# Minibinder mutations against a FeoA-like protein

The target is a bacterial ferrous iron transporter FeoA-like domain-containing protein.

Target sequence: MSEPLPSSLAVAPAGLALTVEQVSAPQHSPEWAGWLADLGFLPGEAVRVLRRGAQRTGNLVVRVGQSTFALRHAEAECIAVTPRHV

Starting binder, the first reference: SYEEDAERVAEGLVEIYKREIGKDKSDEEILKEAKEATRKVFPNHPELIESLAEVFLILFKRAKREGGLSVAKVLKILSEHYKIYVDVVFN

Here is the predicted structure of the unmutated complex.
């Protein structure tokens, strides 16, 4: 069942405590799932958007577990999230 | 500029990659080298130092596991990650 709020890390408000629900690579870039998993984006991990770049780019800096990484919008779209209290 | 500094850090990390890939140093030792190389360019940005050093370690470990990434690909990934990071944080 689709859940539009929040649907992915790409659209999550900065500062909101989230949990990675699943990571799904797009058809044209299947290797992204492995890369994002290597960065620590695994189901159950704590995740939070720390800062968003200009709205036009959709780039962001996120915390996952104890690490901080930059992601492009398209990479963040691959990361389905839920609020941590869920 | 931050973009020039990003390229300088990426080049320094590539030199660590070329020297240490194939040797038997621990993850902690590789991470420490990456942090020092990044700190030389960005001494007052601890979060940036940590982030780029961790990306480098992840690439390094992947290269060990899977038979290596080309130097050009490592440089590209590091440069792009850093440029995105500095764009979000400083611009």

All structures and binding effects described here are computed predictions, and none is an experimental measurement.

## 1. H81V

What happens when H81, in the binder's helix 4, becomes valine?

Result: The design ranks far lower than the reference. H81 rests against target F69 and A70, whereas valine only grazes A70. Binder Y85 also loses its packing, and new contacts elsewhere do not compensate. The short, branched side chain probably cannot reach across this target strand as the ring does.

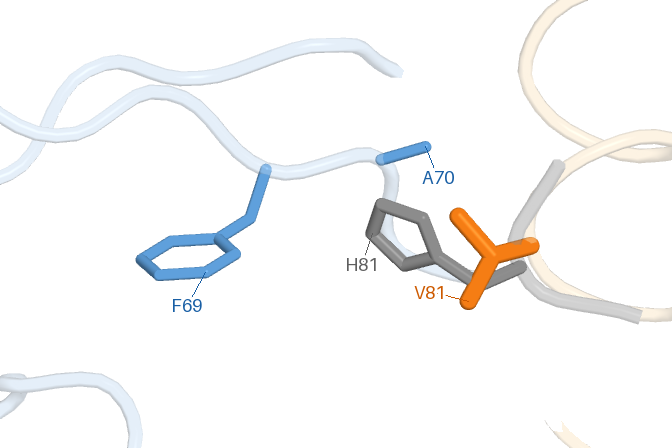
H81V beside target F69 and A70, with the old side chain gray, the new one orange and target residues blue. Only one of the repeated predictions is pictured each time, with dashes for its possible hydrogen bonds; only those that persist from model to model count as bonds in the text.

## 2. Y85L

How does leucine compare with tyrosine at binder position 85, one turn along helix 4?

Result: Predicted affinity decreases. Y85 spans target V61, T68 and A70, while leucine reaches only A70. Hydrogen bonds appear elsewhere, but the broad aromatic ring seems better suited to covering this strand surface.

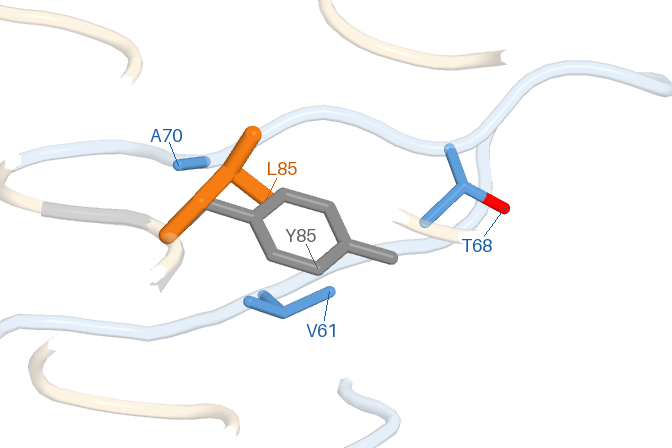
Y85L with target V61, T68 and A70.

## 3. H81M

What does methionine do in place of binder H81?

Result: This is a predicted loss, though smaller than with valine. Methionine stays against target A70 but gives up F69, as does binder E54. Its length may preserve some packing that valine cannot, without replacing the flat histidine ring.

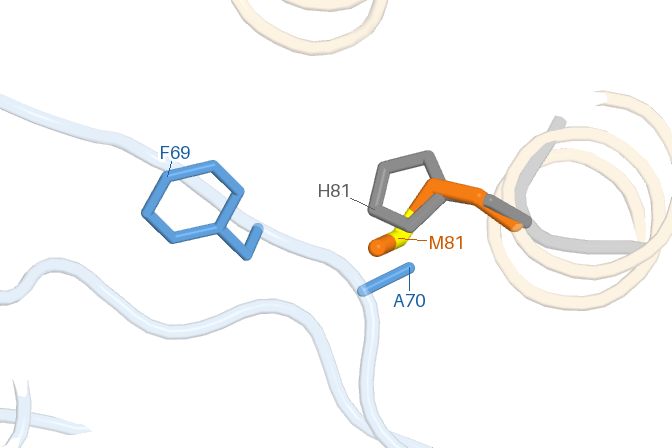
H81M with target F69 and A70.

## 4. V88Y

How does the binder fare with tyrosine replacing V88, near the end of helix 4?

Result: It is predicted to bind worse. V88 nestles among target R51, G53, N59, L60 and V61. Tyrosine keeps R51 and V61, adds target L50 and takes over a backbone hydrogen bond to R51 from binder V89, but leaves the rest. The ring is probably too large for the niche that valine fills.

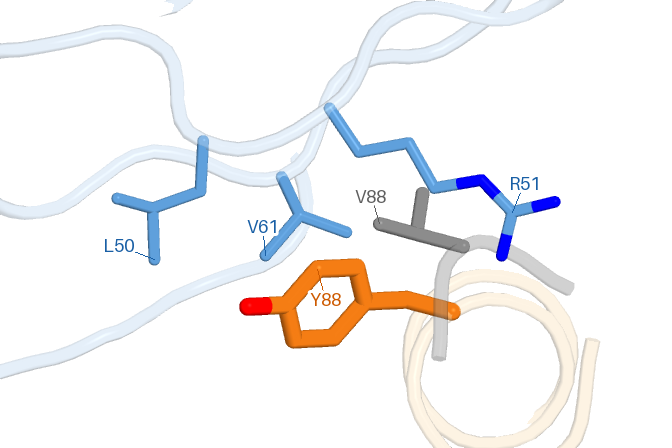
V88Y with target L50, R51 and V61, the old binder superimposed on the new pose.

## 5. R65A

What follows from shortening R65, in the binder's helix 3, to alanine?

Result: Predicted affinity is about the same, so the reference stands. The salt bridge to target D38 disappears, and alanine makes no lasting contact. That bridge may matter little because binder R62 also pairs with D38.

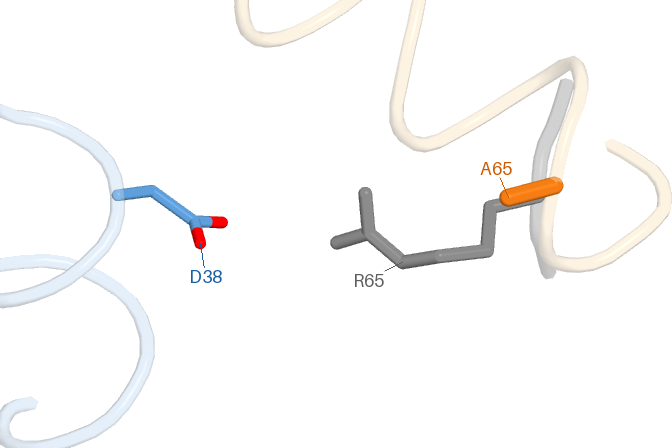
R65A with target D38.

## 6. L59F

What is the effect of phenylalanine at binder L59, also in helix 3?

Result: The design ranks lower. Either side chain touches target W35, but with phenylalanine present, binder I58 loses its own contact there. The larger ring may disturb the way its neighbor meets the tryptophan.

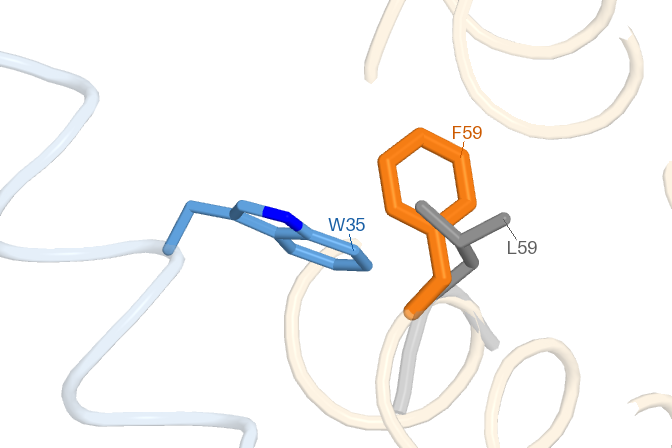
L59F with target W35.

## 7. I58M

And if the neighboring binder residue, I58, becomes methionine?

Result: Predicted affinity is lower. Isoleucine lies against target W35, D38, L39 and F69, while methionine retains only D38 and L39. Binder H81 also comes away from F69. A compact, branched side chain appears to suit this aromatic patch better than a flexible one.

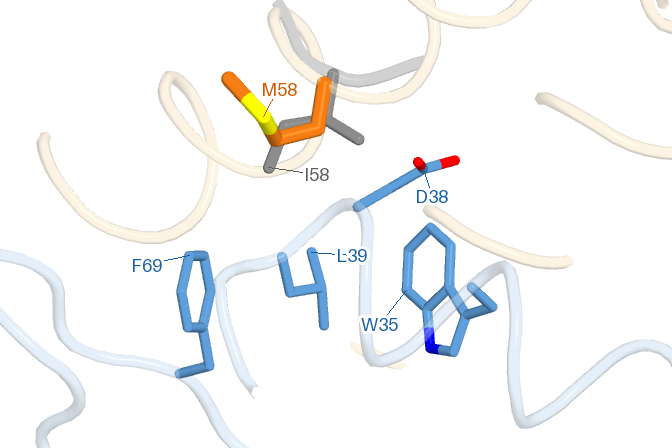
I58M with target W35, D38, L39 and F69.

## 8. R65M

How does methionine, long but uncharged, perform at binder R65?

Result: The ranking is essentially unchanged, and the mutation is not kept. Like alanine, methionine drops the salt bridge to target D38 and forms nothing stable in its place. Neither charge nor length seems important here on its own.

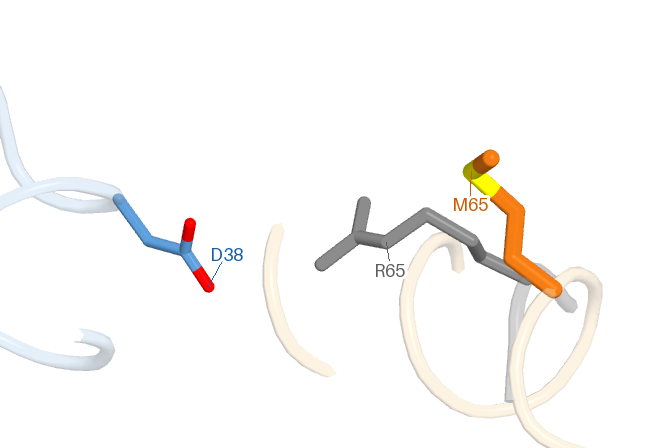
R65M with target D38.

## 9. L52F

What happens when L52, in the binder's helix 3, becomes phenylalanine?

Result: This is a large predicted gain, and the design becomes the reference. Neither residue has a persistent contact with the target. Elsewhere, binder H81 gains a hydrogen bond to the target A70 backbone, while binder L59 and Y85 loosen from target W35 and T68, respectively.

These contacts do not explain the gain, since the same hydrogen bond appears in lower-ranking designs. Phenylalanine may improve the binder's internal packing and so steady its interface helices.

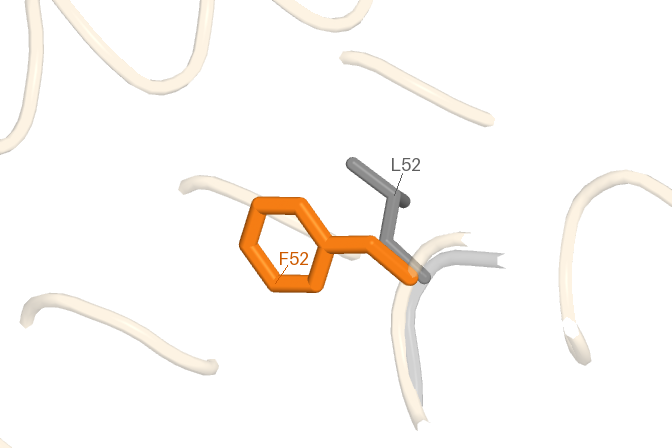
L52F, with no target residue near enough to be drawn.

## 10. I84W

With L52F carried forward, what does tryptophan do at binder I84, in helix 4?

Result: Predicted affinity decreases. Isoleucine touches target N59, A70 and R72. Tryptophan keeps the loop residues N59 and R72 but loses A70 on the strand, perhaps because its bulky, rigid ring cannot settle as closely.

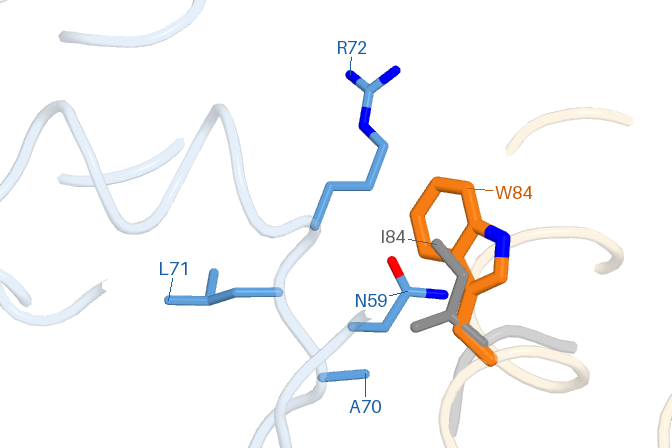
I84W with target N59, A70, L71 and R72.

## 11. L59R, R62Q and R65L

How do L59R, R62Q and R65L act together on the binder's helix 3?

Result: The design is predicted to bind worse. Binder R59 leans on target W35, which leucine only brushes in the reference. Binder Q62 and L65 make no stable contact, so the salt bridges to target D38 vanish, along with R62's packing on W35. Leaving D38 without a positive partner may be costly, as may putting a charge at position 59, but the effects cannot be separated.

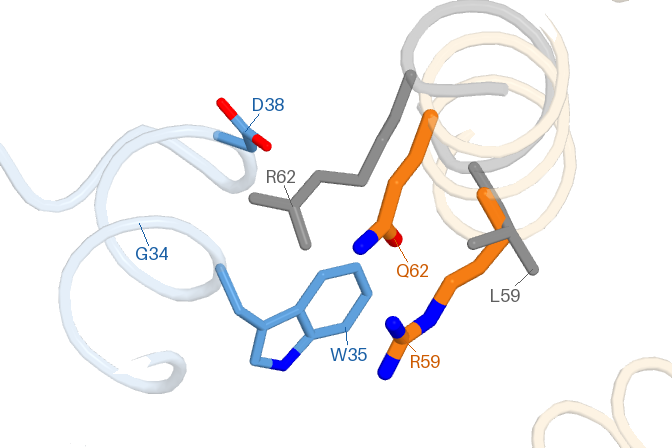
R62Q and L59R with target G34, W35 and D38.

## 12. E54K

What comes of reversing the charge at binder E54, in helix 3?

Result: Predicted affinity holds about level, and the reference stays. Lysine, like glutamate, hydrogen-bonds to target S67 and lies against F69. Both partners are uncharged, which may explain why either charge serves.

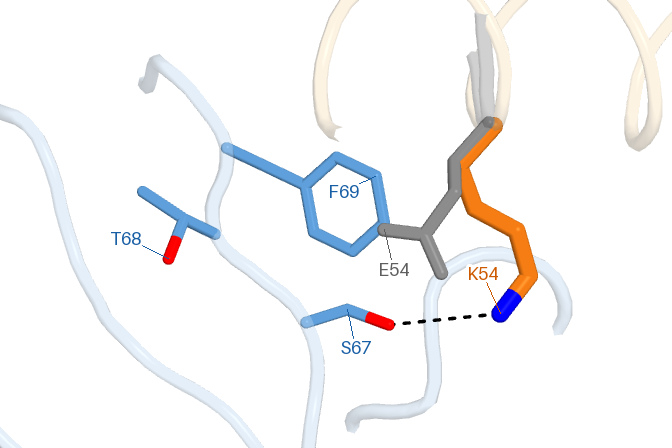
E54K with target S67, T68 and F69.

## 13. V55A, V88E and V89T

How does the binder respond to V55A in helix 3, combined with V88E and V89T in helix 4?

Result: The predicted loss is large. Binder A55 keeps target F69 but no longer reaches W35. Binder E88 gains a hydrogen bond to the target G53 backbone, yet its packing shrinks to N59 and V61, leaving R51, R52, G53 and L60. Binder T89 engages target R51 through packing and a hydrogen bond, while binder R62 loses its salt bridge to target D38.

The new polar contacts apparently cannot repay the lost packing, and placing a charge in valine's niche probably adds a cost. No one mutation can be singled out.

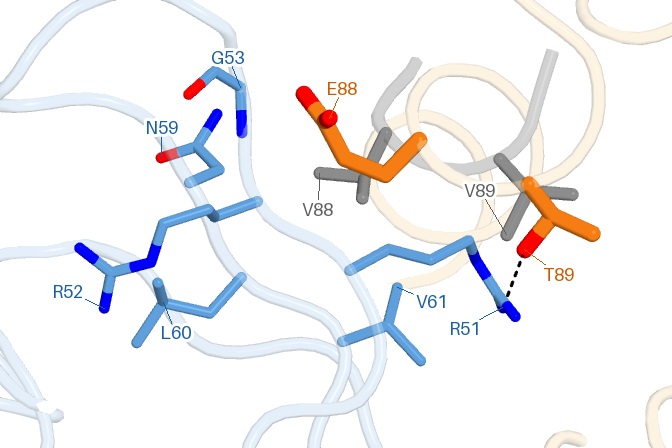
V88E and V89T with target R51, R52, G53, N59, L60 and V61.

## 14. E54D, R62L and I84M

What about E54D and R62L in the binder's helix 3, together with I84M in helix 4?

Result: The design ranks about level with the reference and is not adopted. Binder D54 preserves the contacts with target S67 and F69. Binder L62 stays on target W35 without the D38 salt bridge, and binder M84 adds target L71 to isoleucine's contacts. The R62 bridge seems dispensable while R65 remains, although opposing effects could be cancelling.

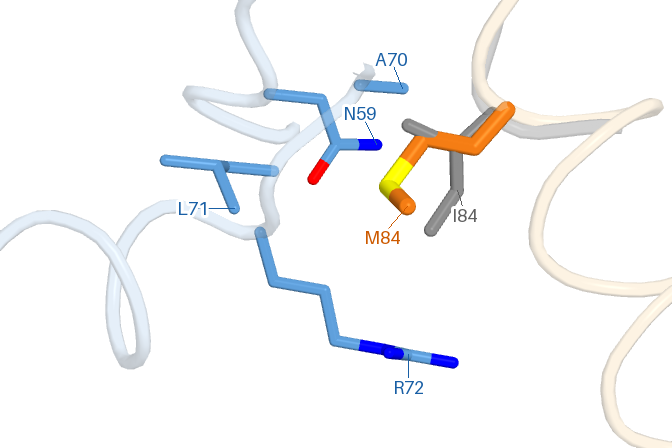
I84M with target N59, A70, L71 and R72.

## 15. I84L

How does leucine alone compare with binder I84?

Result: Predicted affinity is much the same, so isoleucine stays. Leucine maintains the packing against target N59, A70 and R72 and also reaches L71. The site seems to accept differently shaped aliphatic side chains, with no evident reward for the added contact.

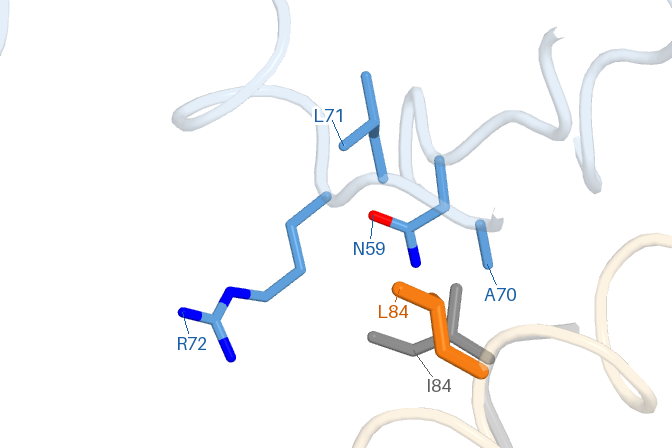
I84L with target N59, A70, L71 and R72.

## 16. I58V, V71A and I84T

What happens with smaller binder side chains, I58V in helix 3 plus V71A and I84T in helix 4?

Result: The ranking hardly moves, and none is carried forward. Binder V58 loses target F69 but holds W35, D38 and L39. Binder T84 keeps target N59, A70 and R72, and binder position 71 stays out of contact. Valine's retention of W35 may distinguish it from methionine at position 58, just as threonine's retention of A70 may distinguish it from tryptophan at 84.

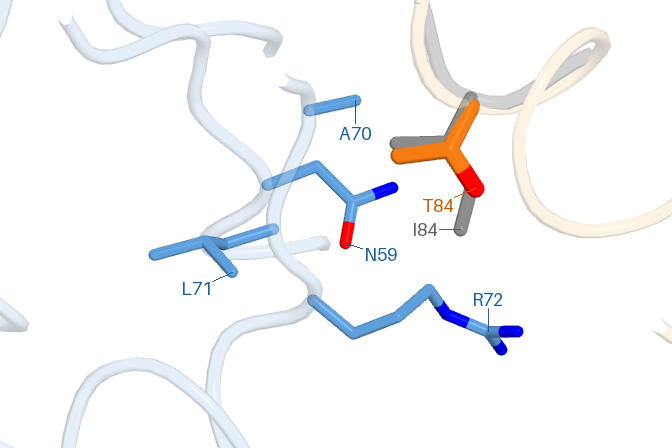
I84T with target N59, A70, L71 and R72.

## 17. G12A, V55F and L69M

How does the binder fare with G12A in helix 1, V55F in helix 3 and L69M in a loop?

Result: Predicted affinity increases, and all three mutations enter the reference. Binder F55 keeps valine's contacts with target W35 and F69 and extends to L39, while binder L59 settles back against W35. Binder positions 12 and 69 have no sustained target contact before or after.

Fuller coverage of the hydrophobic patch by phenylalanine is a plausible cause. However, alanine generally stabilizes a helix relative to glycine, and no mutation is tested alone, so the credit belongs to the set.

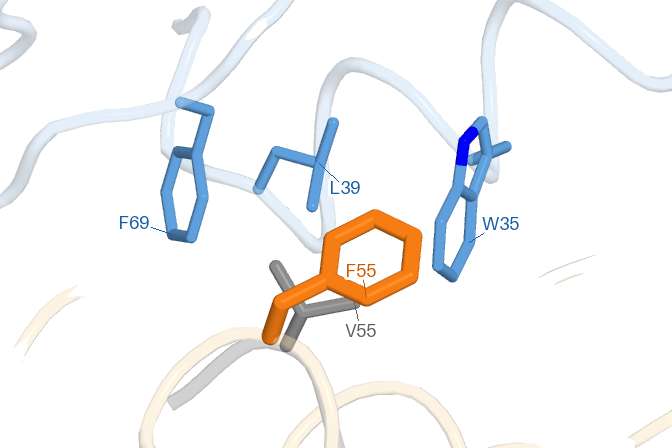
V55F with target W35, L39 and F69.

## 18. E66L, V71P and Y82L

What is the effect of E66L in the binder's helix 3, with V71P and Y82L in helix 4?

Result: The design is predicted to bind about as well as the reference, which is retained. None of these positions engages the target in either form. A hydrogen bond from binder R62 to the target G34 backbone disappears with no apparent net cost.

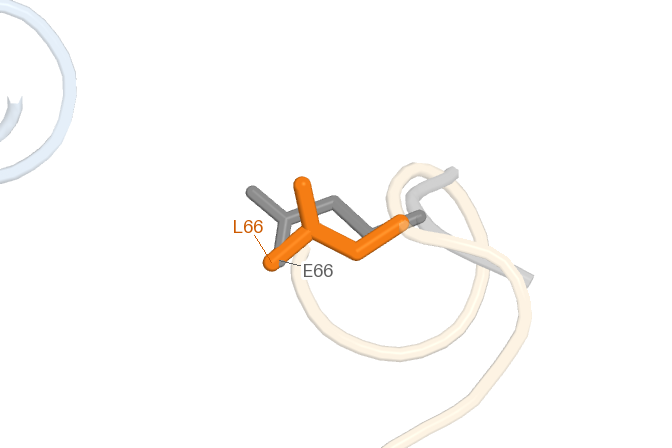
E66L, with no target residue close enough to show.

## What the predictions favor

Design 17 is the best overall. It carries G12A, L52F, V55F and L69M and ranks far higher than the start, with a confidently predicted interface.

Final binder sequence: SYEEDAERVAEALVEIYKREIGKDKSDEEILKEAKEATRKVFPNHPELIESFAEFFLILFKRAKREGGMSVAKVLKILSEHYKIYVDVVFN

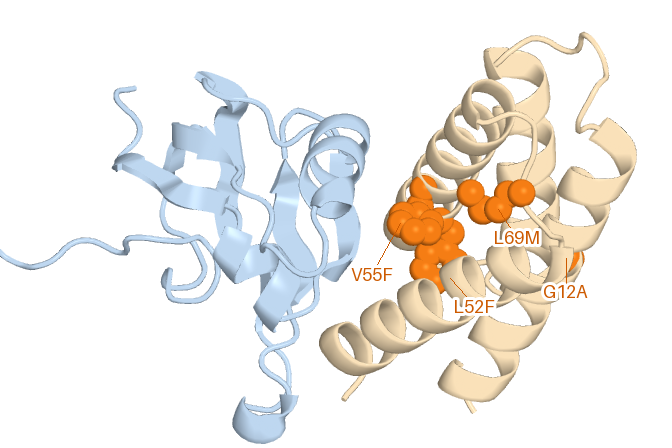
The whole final complex, with the target pale blue, the binder pale orange and side chains that differ from the start as orange spheres.

On the binder's helix 3, the predictions favor hydrophobic coverage of target W35, L39 and F69. That means phenylalanine at 55, as part of its set of mutations, a compact branched residue at 58 and leucine at 59. Phenylalanine at binder position 52 is strongly favored despite making no steady contact.

On helix 4, they favor the rings of H81 and Y85 over target F69, A70 and V61. Binder position 84 suits a moderately sized residue that reaches target A70, and position 88 suits a small hydrophobic one such as valine, tucked between target R51 and V61.

The polar positions look more forgiving. Binder position 54 accepts either charge while hydrogen-bonding to target S67. Binder R62 or R65 appears replaceable, though keeping one to pair with target D38 is the safer reading.

The predictions disfavor aliphatic replacements at binder positions 81 and 85, methionine at 58, and bulky aromatics at 59, 84 or 88. They also strongly disfavor shrinking position 55 while making 88 and 89 polar, a combination that trades close packing for hydrogen bonds.